# Mutating a minibinder against a PAAR motif family protein

The target is a PAAR motif family protein from Pseudomonadota.

Target sequence: MTNAGFVRVGDKTECGGTVLEGDATCVSHGRAYAFQGARVSCRKRCVIAEGDMRHILSNGRPRVVHGMKTSGGCVCESTLNGTDGIGSGA

Starting binder sequence: SSAEEYYRLIESGSKEELARAARRELRRGELSPRELSRLRLLAYMAAERLGDPEKKRRAQRLIKEAGGNPRALKEAIREVIRIVEAN

Predicted complex (target, then binder):
């Protein structure tokens, strides 16, 4: 089974949006990790509505994993599933 | 559903609606991790909608400095709600 990867700037949502914000001090392969409340391009005021309180970024906001939803109800899709995320070894 | 109401508030709620929802969540007492994360974002987005940049920065910093500690976060959020309701 693949683990749920962390979401980063540039990752897509199932509605065709793109994650626009991340913590610039926490970068993986040139892309900053997203956080709860990060803007998404799908529409005005759309943000990532969920976050993992057990994994707080240096900007004080929870990380986002694959499957967490935006305020528009659309799933964020990680490009790090199975490599960098939650559930490794589970 | 309550999840649908949460999503609507985050996207379209006024700072007053967001603060009111956060206050309701604080009154419920013990919160699960998911409920706590939603409370955090309700308060953060209420602060985001403040017009005064200094008050916005102050309110959001309170939430940031509380980190993941539930007691500290609830105390920070009570103060954020007070700032929002006063402005």
């Amino acid at each position: 089974m693949t683990n749920a990867g962390f979401v980063r700037v540039g990752d897509k949502t199932e509605c065709g949006g793109t994650v626009l914000e991340g913590d610039a001090t926490c970068v993986s392969h040139g892309r900053a990790y997203a956080f709860q409340g990060a803007r998404v391009s799908c529409r005005k005021r759309c943000v990532i509505a969920e976050g993992d309180m057990r994994h707080i970024l240096s900007n004080g906001r929870p990380r986002v994993v694959h499957g967490m939803k935006t305020s528009g109800g659309c799933v964020c899709e990680s490009t790090l599933n199975g490599t960098d995320g939650i559930g490794s070894g589970a | 559903s309550s999840a649908e109401e949460y999503y609507r508030l985050i996207e379209s709620g006024s700072k007053e609606e967001l603060a009111r929802a956060a206050r309701r969540e604080l009154r419920r007492g013990e919160l699960s991790p998911r409920e706590l994360s939603r409370l955090r974002l309700l308060a953060y987005m209420a602060a985001e909608r403040l017009g005064d940049p200094e008050k916005k920065r102050r309110a959001q910093r309170l939430i940031k400095e509380a980190g993941g500690n539930p007691r500290a976060l609830k105390e920070a959020i009570r103060e954020v709600i007070r700032i929002v309701e006063a402005n």

Every structure and binding effect described here is predicted by computation, not measured.

## The middle of helix 3

Design 1. Does L41I, in helix 3 of the binder, hurt predicted binding relative to the starting sequence?

Result: Yes, it hurts predicted binding badly. The binder's L41 rests against target Q36, G37 and A49, whereas the isoleucine variant cannot be placed reliably on the target. The two side chains are equal in size, so shape is the likely cause: isoleucine branches closer to the backbone. The starting binder remains the parent sequence, the one each new design is built from and compared with.

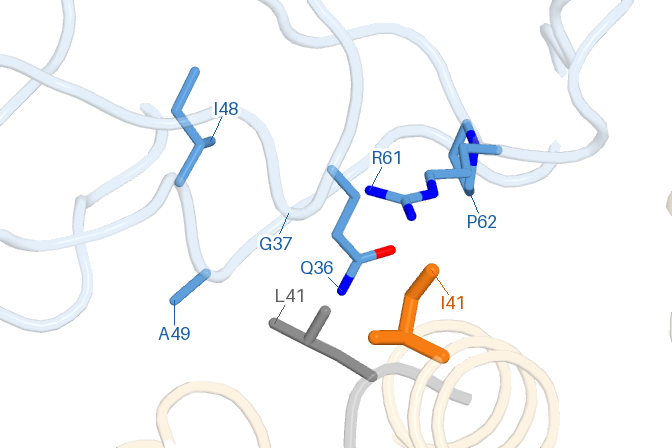
L41I is shown near target Q36, G37 and A49, with the old side chain gray, the new one orange and target residues blue. The close-ups each come from a single predicted structure, whose polar contacts are dashed; the discussion ignores those that don't recur across predictions.

## Helices 5 and 1

Design 2. Is predicted binding to the target diminished by L73Y in helix 5?

Result: No, it is predicted to be enhanced. The binder's L73 only grazes target M53, while tyrosine lies against it, and binder R40 gains contact with target R61 despite their like charges. Aromatic rings often pair well with methionine, though that need not be the cause here. L73Y joins the parent sequence.

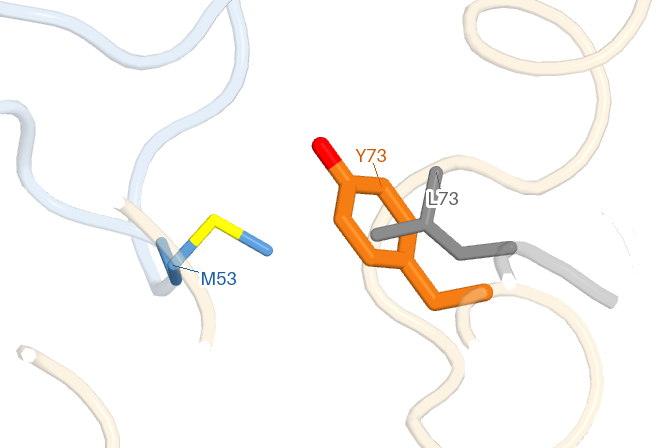
L73Y is shown beside target M53.

Design 3. Is modelled binding lower or higher after I10V in helix 1?

Result: Lower. The binder's I10 sits against target S71, but valine, one carbon smaller, only brushes S71 and V47. The shorter side chain probably fills this space less well.

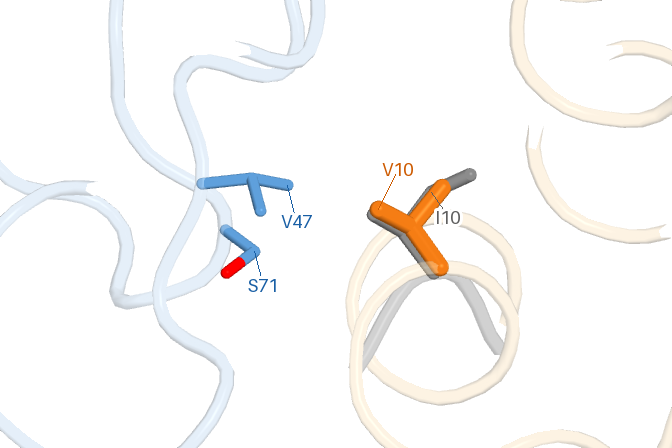
I10V is shown with target V47 and S71.

Design 4. Does Y73R in helix 5 confer improved recognition of the target?

Result: No, predicted recognition worsens sharply. The binder's Y73 leans on target M53, and with arginine no dependable binding arrangement emerges. A charged group may be a poor neighbour for the nonpolar methionine.

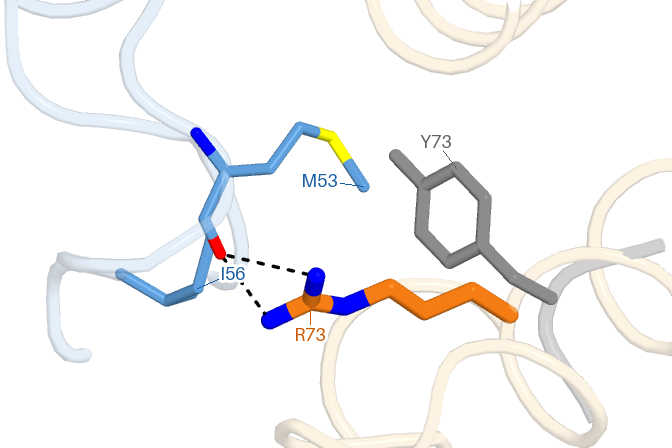
Y73R is shown with target M53 and I56.

## Helix 3 at target Q36 and G37

Design 5. True or false: the L41W variant would outperform the parent sequence in binding the target.

Result: False, it is predicted to underperform by a wide margin. The binder no longer has a well-defined position on the target. Tryptophan's double ring is probably too bulky for the space leucine occupies beside target Q36, G37 and A49.

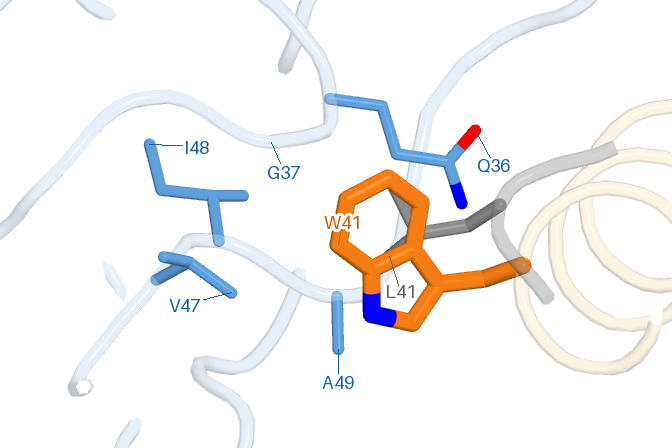
L41W is shown with target Q36, G37, V47, I48 and A49.

Design 6. Does L41T hurt the binder's binding?

Result: Yes, computed binding suffers severely. Leucine's fit against target Q36, G37 and A49 gives way to an uncertain complex. Threonine branches early, like isoleucine, and is also shorter and polar, so it plausibly covers this patch poorly.

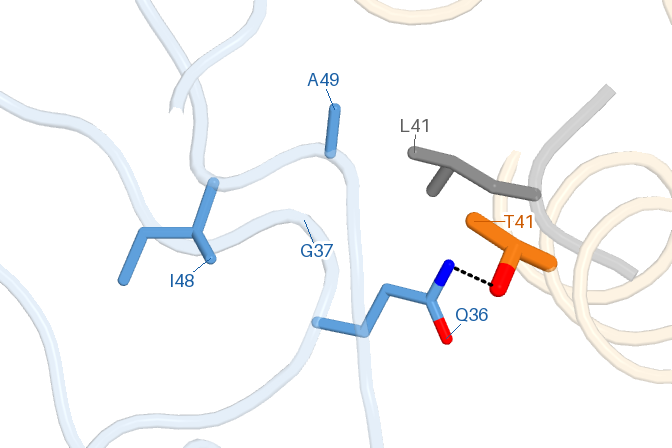
L41T is shown with target Q36, G37, I48 and A49.

## Helix 1 around target S71

Design 7. Is binding to the target diminished in the E11I variant?

Result: Yes, predicted binding is diminished. The binder's E11 lies against target R43, R45 and S71, forming a salt bridge with R43 and hydrogen bonds with R45 (through backbone) and S71. Isoleucine keeps only the packing against S71, and the lost polar bonds probably explain the decline. Elsewhere, binder R40 trades target R61 for M53.

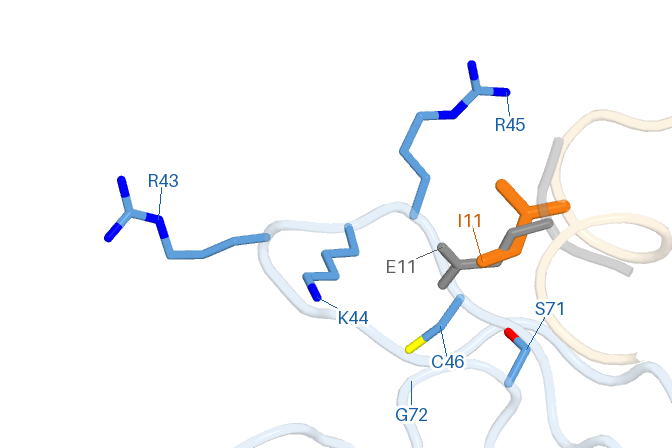
E11I is shown near target R43, R45 and S71.

Design 8. Is the expected binding lower or higher after Y7W?

Result: Much lower. The binder's Y7 contacts target A49, S71 and G73 and hydrogen-bonds to E50, while the tryptophan variant yields no trustworthy complex. Its larger ring system, which lacks the hydroxyl, may not fit the same space.

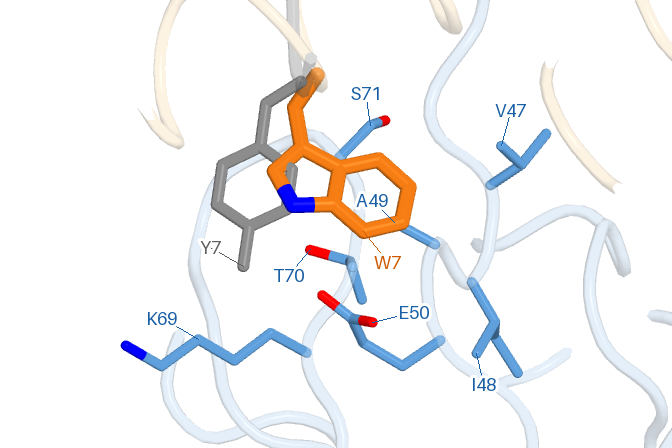
Y7W is laid onto the earlier design's pose, near target A49, E50 and S71.

## Around target E50 and M53

Design 9. Does R34Q in helix 3 confer improved recognition of the target?

Result: No, modelled recognition worsens. Arginine and glutamine both make only glancing contact with target E50, so the contacts do not explain the difference. One possibility is the loss of a longer-range attraction between opposite charges.

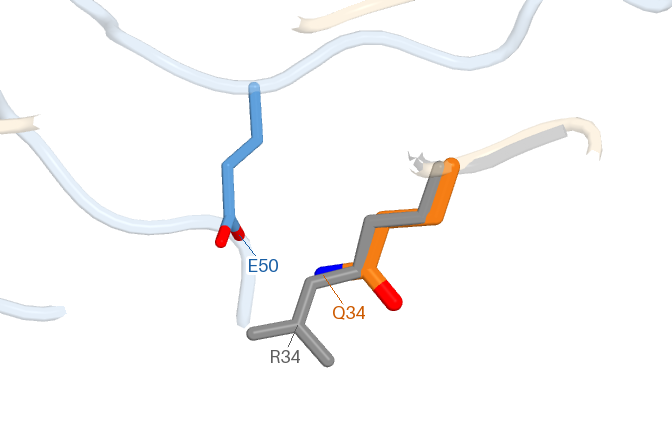
R34Q is shown beside target E50.

Design 10. True or false: Y73F in helix 5 would outperform the parent sequence in binding the target.

Result: False, it is predicted to fall far short. The binder's Y73 rests on target M53, and removing just its hydroxyl leaves the binder's placement in doubt. The tyrosine shows no hydrogen bond to the target, so the contacts leave this large loss unexplained. An aromatic ring alone is evidently not enough.

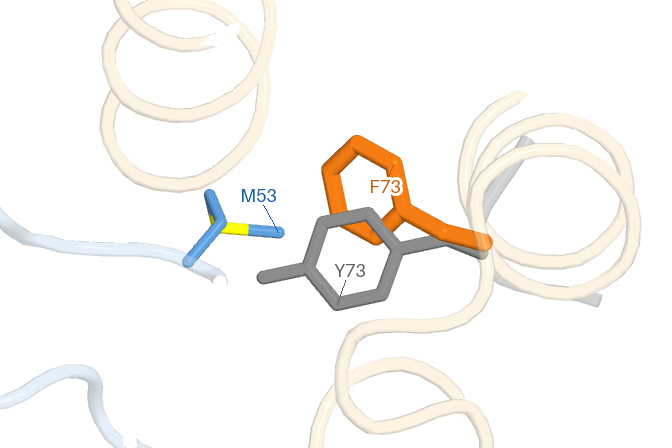
Y73F is shown beside target M53.

Design 11. Does R38T in helix 3 hurt the binder's binding?

Result: Yes, it hurts predicted binding. The binder's R38 forms a salt bridge with target E50, whereas the short, neutral threonine makes no lasting contact. Binder Y44 also loses its hydrogen bond to target R61, and binder K64 its contact with target N59. New interactions, including a hydrogen bond from binder S37 to target Q36 and a salt bridge from binder E48 to target R61, apparently fail to compensate.

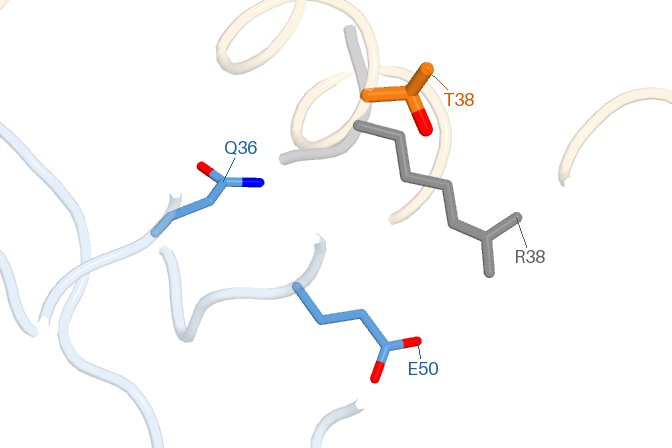
R38T is shown with target Q36 and E50.

## The target-facing side of helix 1

Design 12. Is binding to the target diminished in the I10Y variant?

Result: Yes, computed binding is greatly diminished. The binder's I10 fits against target S71, but with tyrosine the binder finds no convincing position. Since the smaller valine also does worse, the site seems to suit an intermediate size.

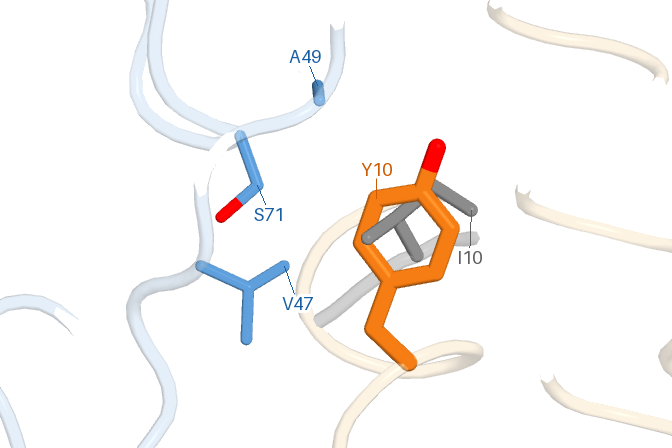
I10Y is shown with target V47, A49 and S71.

Design 13. Is predicted binding lower or higher after E11P?

Result: Far lower. No reliable complex is predicted. Proline cannot reproduce glutamate's side-chain bonds to target R43 and S71. It also lacks the backbone NH that helices use for hydrogen bonding, so distortion of helix 1 may be why it does worse than isoleucine.

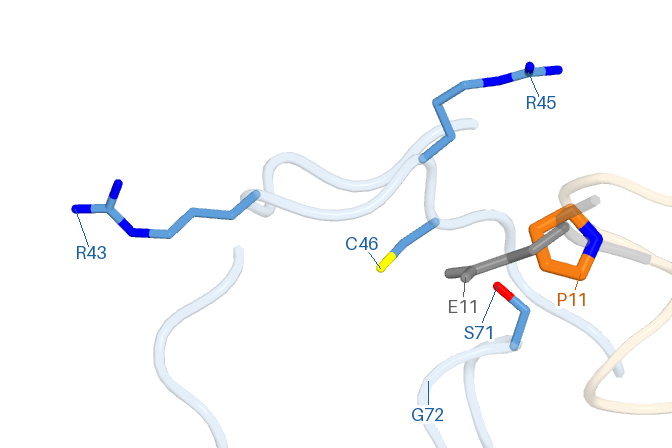
E11P is shown near target R43, R45 and S71.

## The target loop from M53 to R61

Design 14. Does Y44W in helix 3 confer improved recognition of the target?

Result: Yes, predicted recognition improves greatly. The binder's Y44 lies against target R61 and hydrogen-bonds to it, and tryptophan keeps the packing without that bond. Its broader ring may offer a better surface for arginine's flat, positively charged group.

Elsewhere, binder I10 gains contact with target V47 and A49, and binder R40 meets target M53 while its charge no longer crowds target R61. The gain comes even though binder Y7 and R38 lose their polar bonds to target E50. Y44W joins L73Y in the parent sequence.

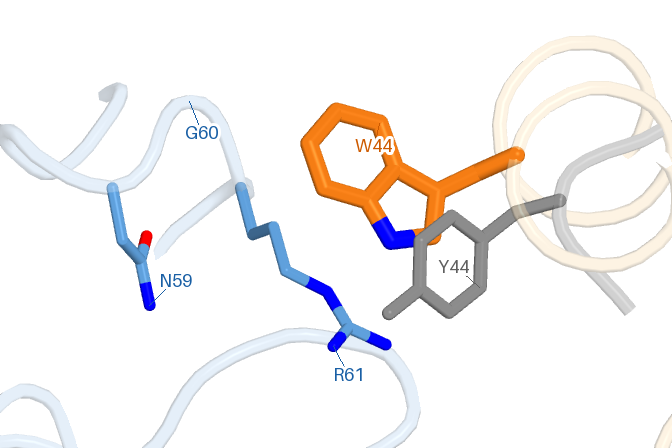
Y44W is shown with target N59, G60 and R61.

Design 15. True or false: Y73V in helix 5 would outperform the parent sequence in binding the target.

Result: True, it is predicted to outperform it. Valine only skims target M53, where tyrosine makes fuller contact. However, binder L36 now meets M53, and binder K64 gains a hydrogen bond to the backbone of target S58. The benefit may therefore be indirect, with the smaller residue letting other parts of the binder settle onto the loop. V73 replaces Y73 in the parent sequence.

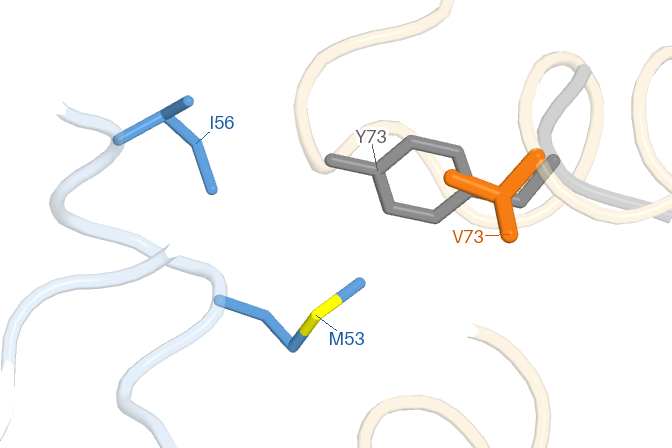
Y73V is shown with target M53 and I56.

## Position 41 of helix 3

Design 16. Does L41S hurt the binder's binding?

Result: Yes, predicted binding drops steeply. In this parent sequence, L41 nestles against target Q36 and G37, while the serine variant has no credible placement. Small, polar serine probably leaves that space unfilled.

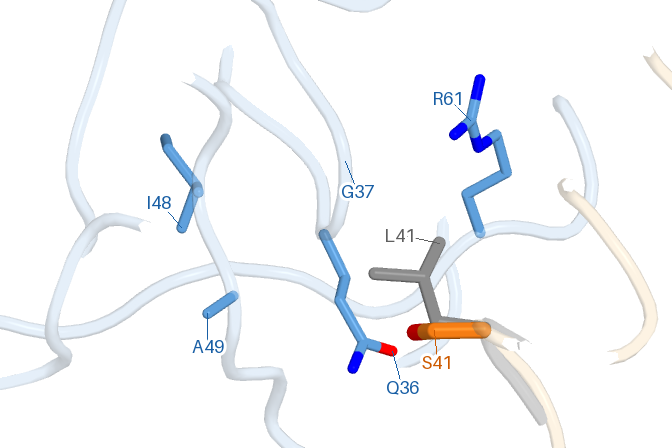
L41S is laid onto the earlier design's pose, near target Q36, G37 and A49.

## The whole interface

Design 15 is the best overall. It differs from the start by Y44W and L73V and is predicted to bind far better, with a confidently modelled interface.

Final binder sequence: SSAEEYYRLIESGSKEELARAARRELRRGELSPRELSRLRLLAWMAAERLGDPEKKRRAQRLIKEAGGNPRAVKEAIREVIRIVEAN

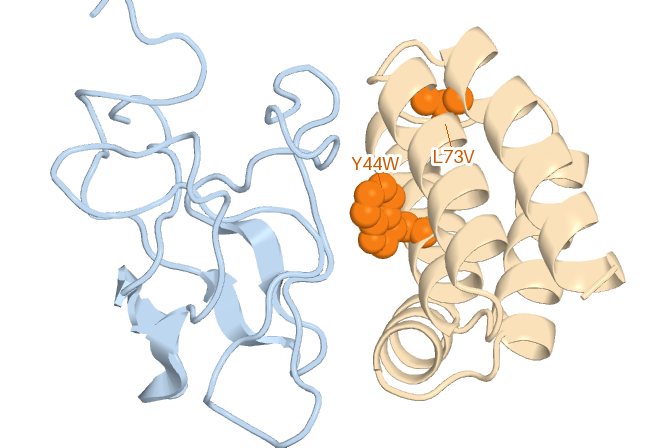
The final complex is shown with the target pale blue, the binder pale orange and the side chains that differ from the start as orange spheres.

The predictions favor a binder that meets this target mainly through helices 1 and 3. On helix 3, they favor leucine at 41 against target Q36 and G37, and the broad ring of tryptophan at 44 against target R61. Arginine is preferred at 34 and 38 near target E50, and the R38 salt bridge is present again in the final complex. Binder L36, S37 and R40, with K64 of helix 4, engage the target between M53 and P62, although no design tests them.

On helix 1, the predictions favor tyrosine at 7, medium-sized nonpolar isoleucine at 10 and hydrogen-bonding glutamate at 11, all touching target S71. Binder position 73 follows no simple rule: tyrosine beats leucine alongside Y44, and valine beats tyrosine alongside W44.

The predictions argue most strongly against early-branching, bulky or small polar side chains at binder position 41, larger ones at 7 and 10, proline at 11, and arginine or phenylalanine at 73. They also disfavor shortening I10 or replacing the charged residues at 11, 34 and 38 with the neutral ones tried.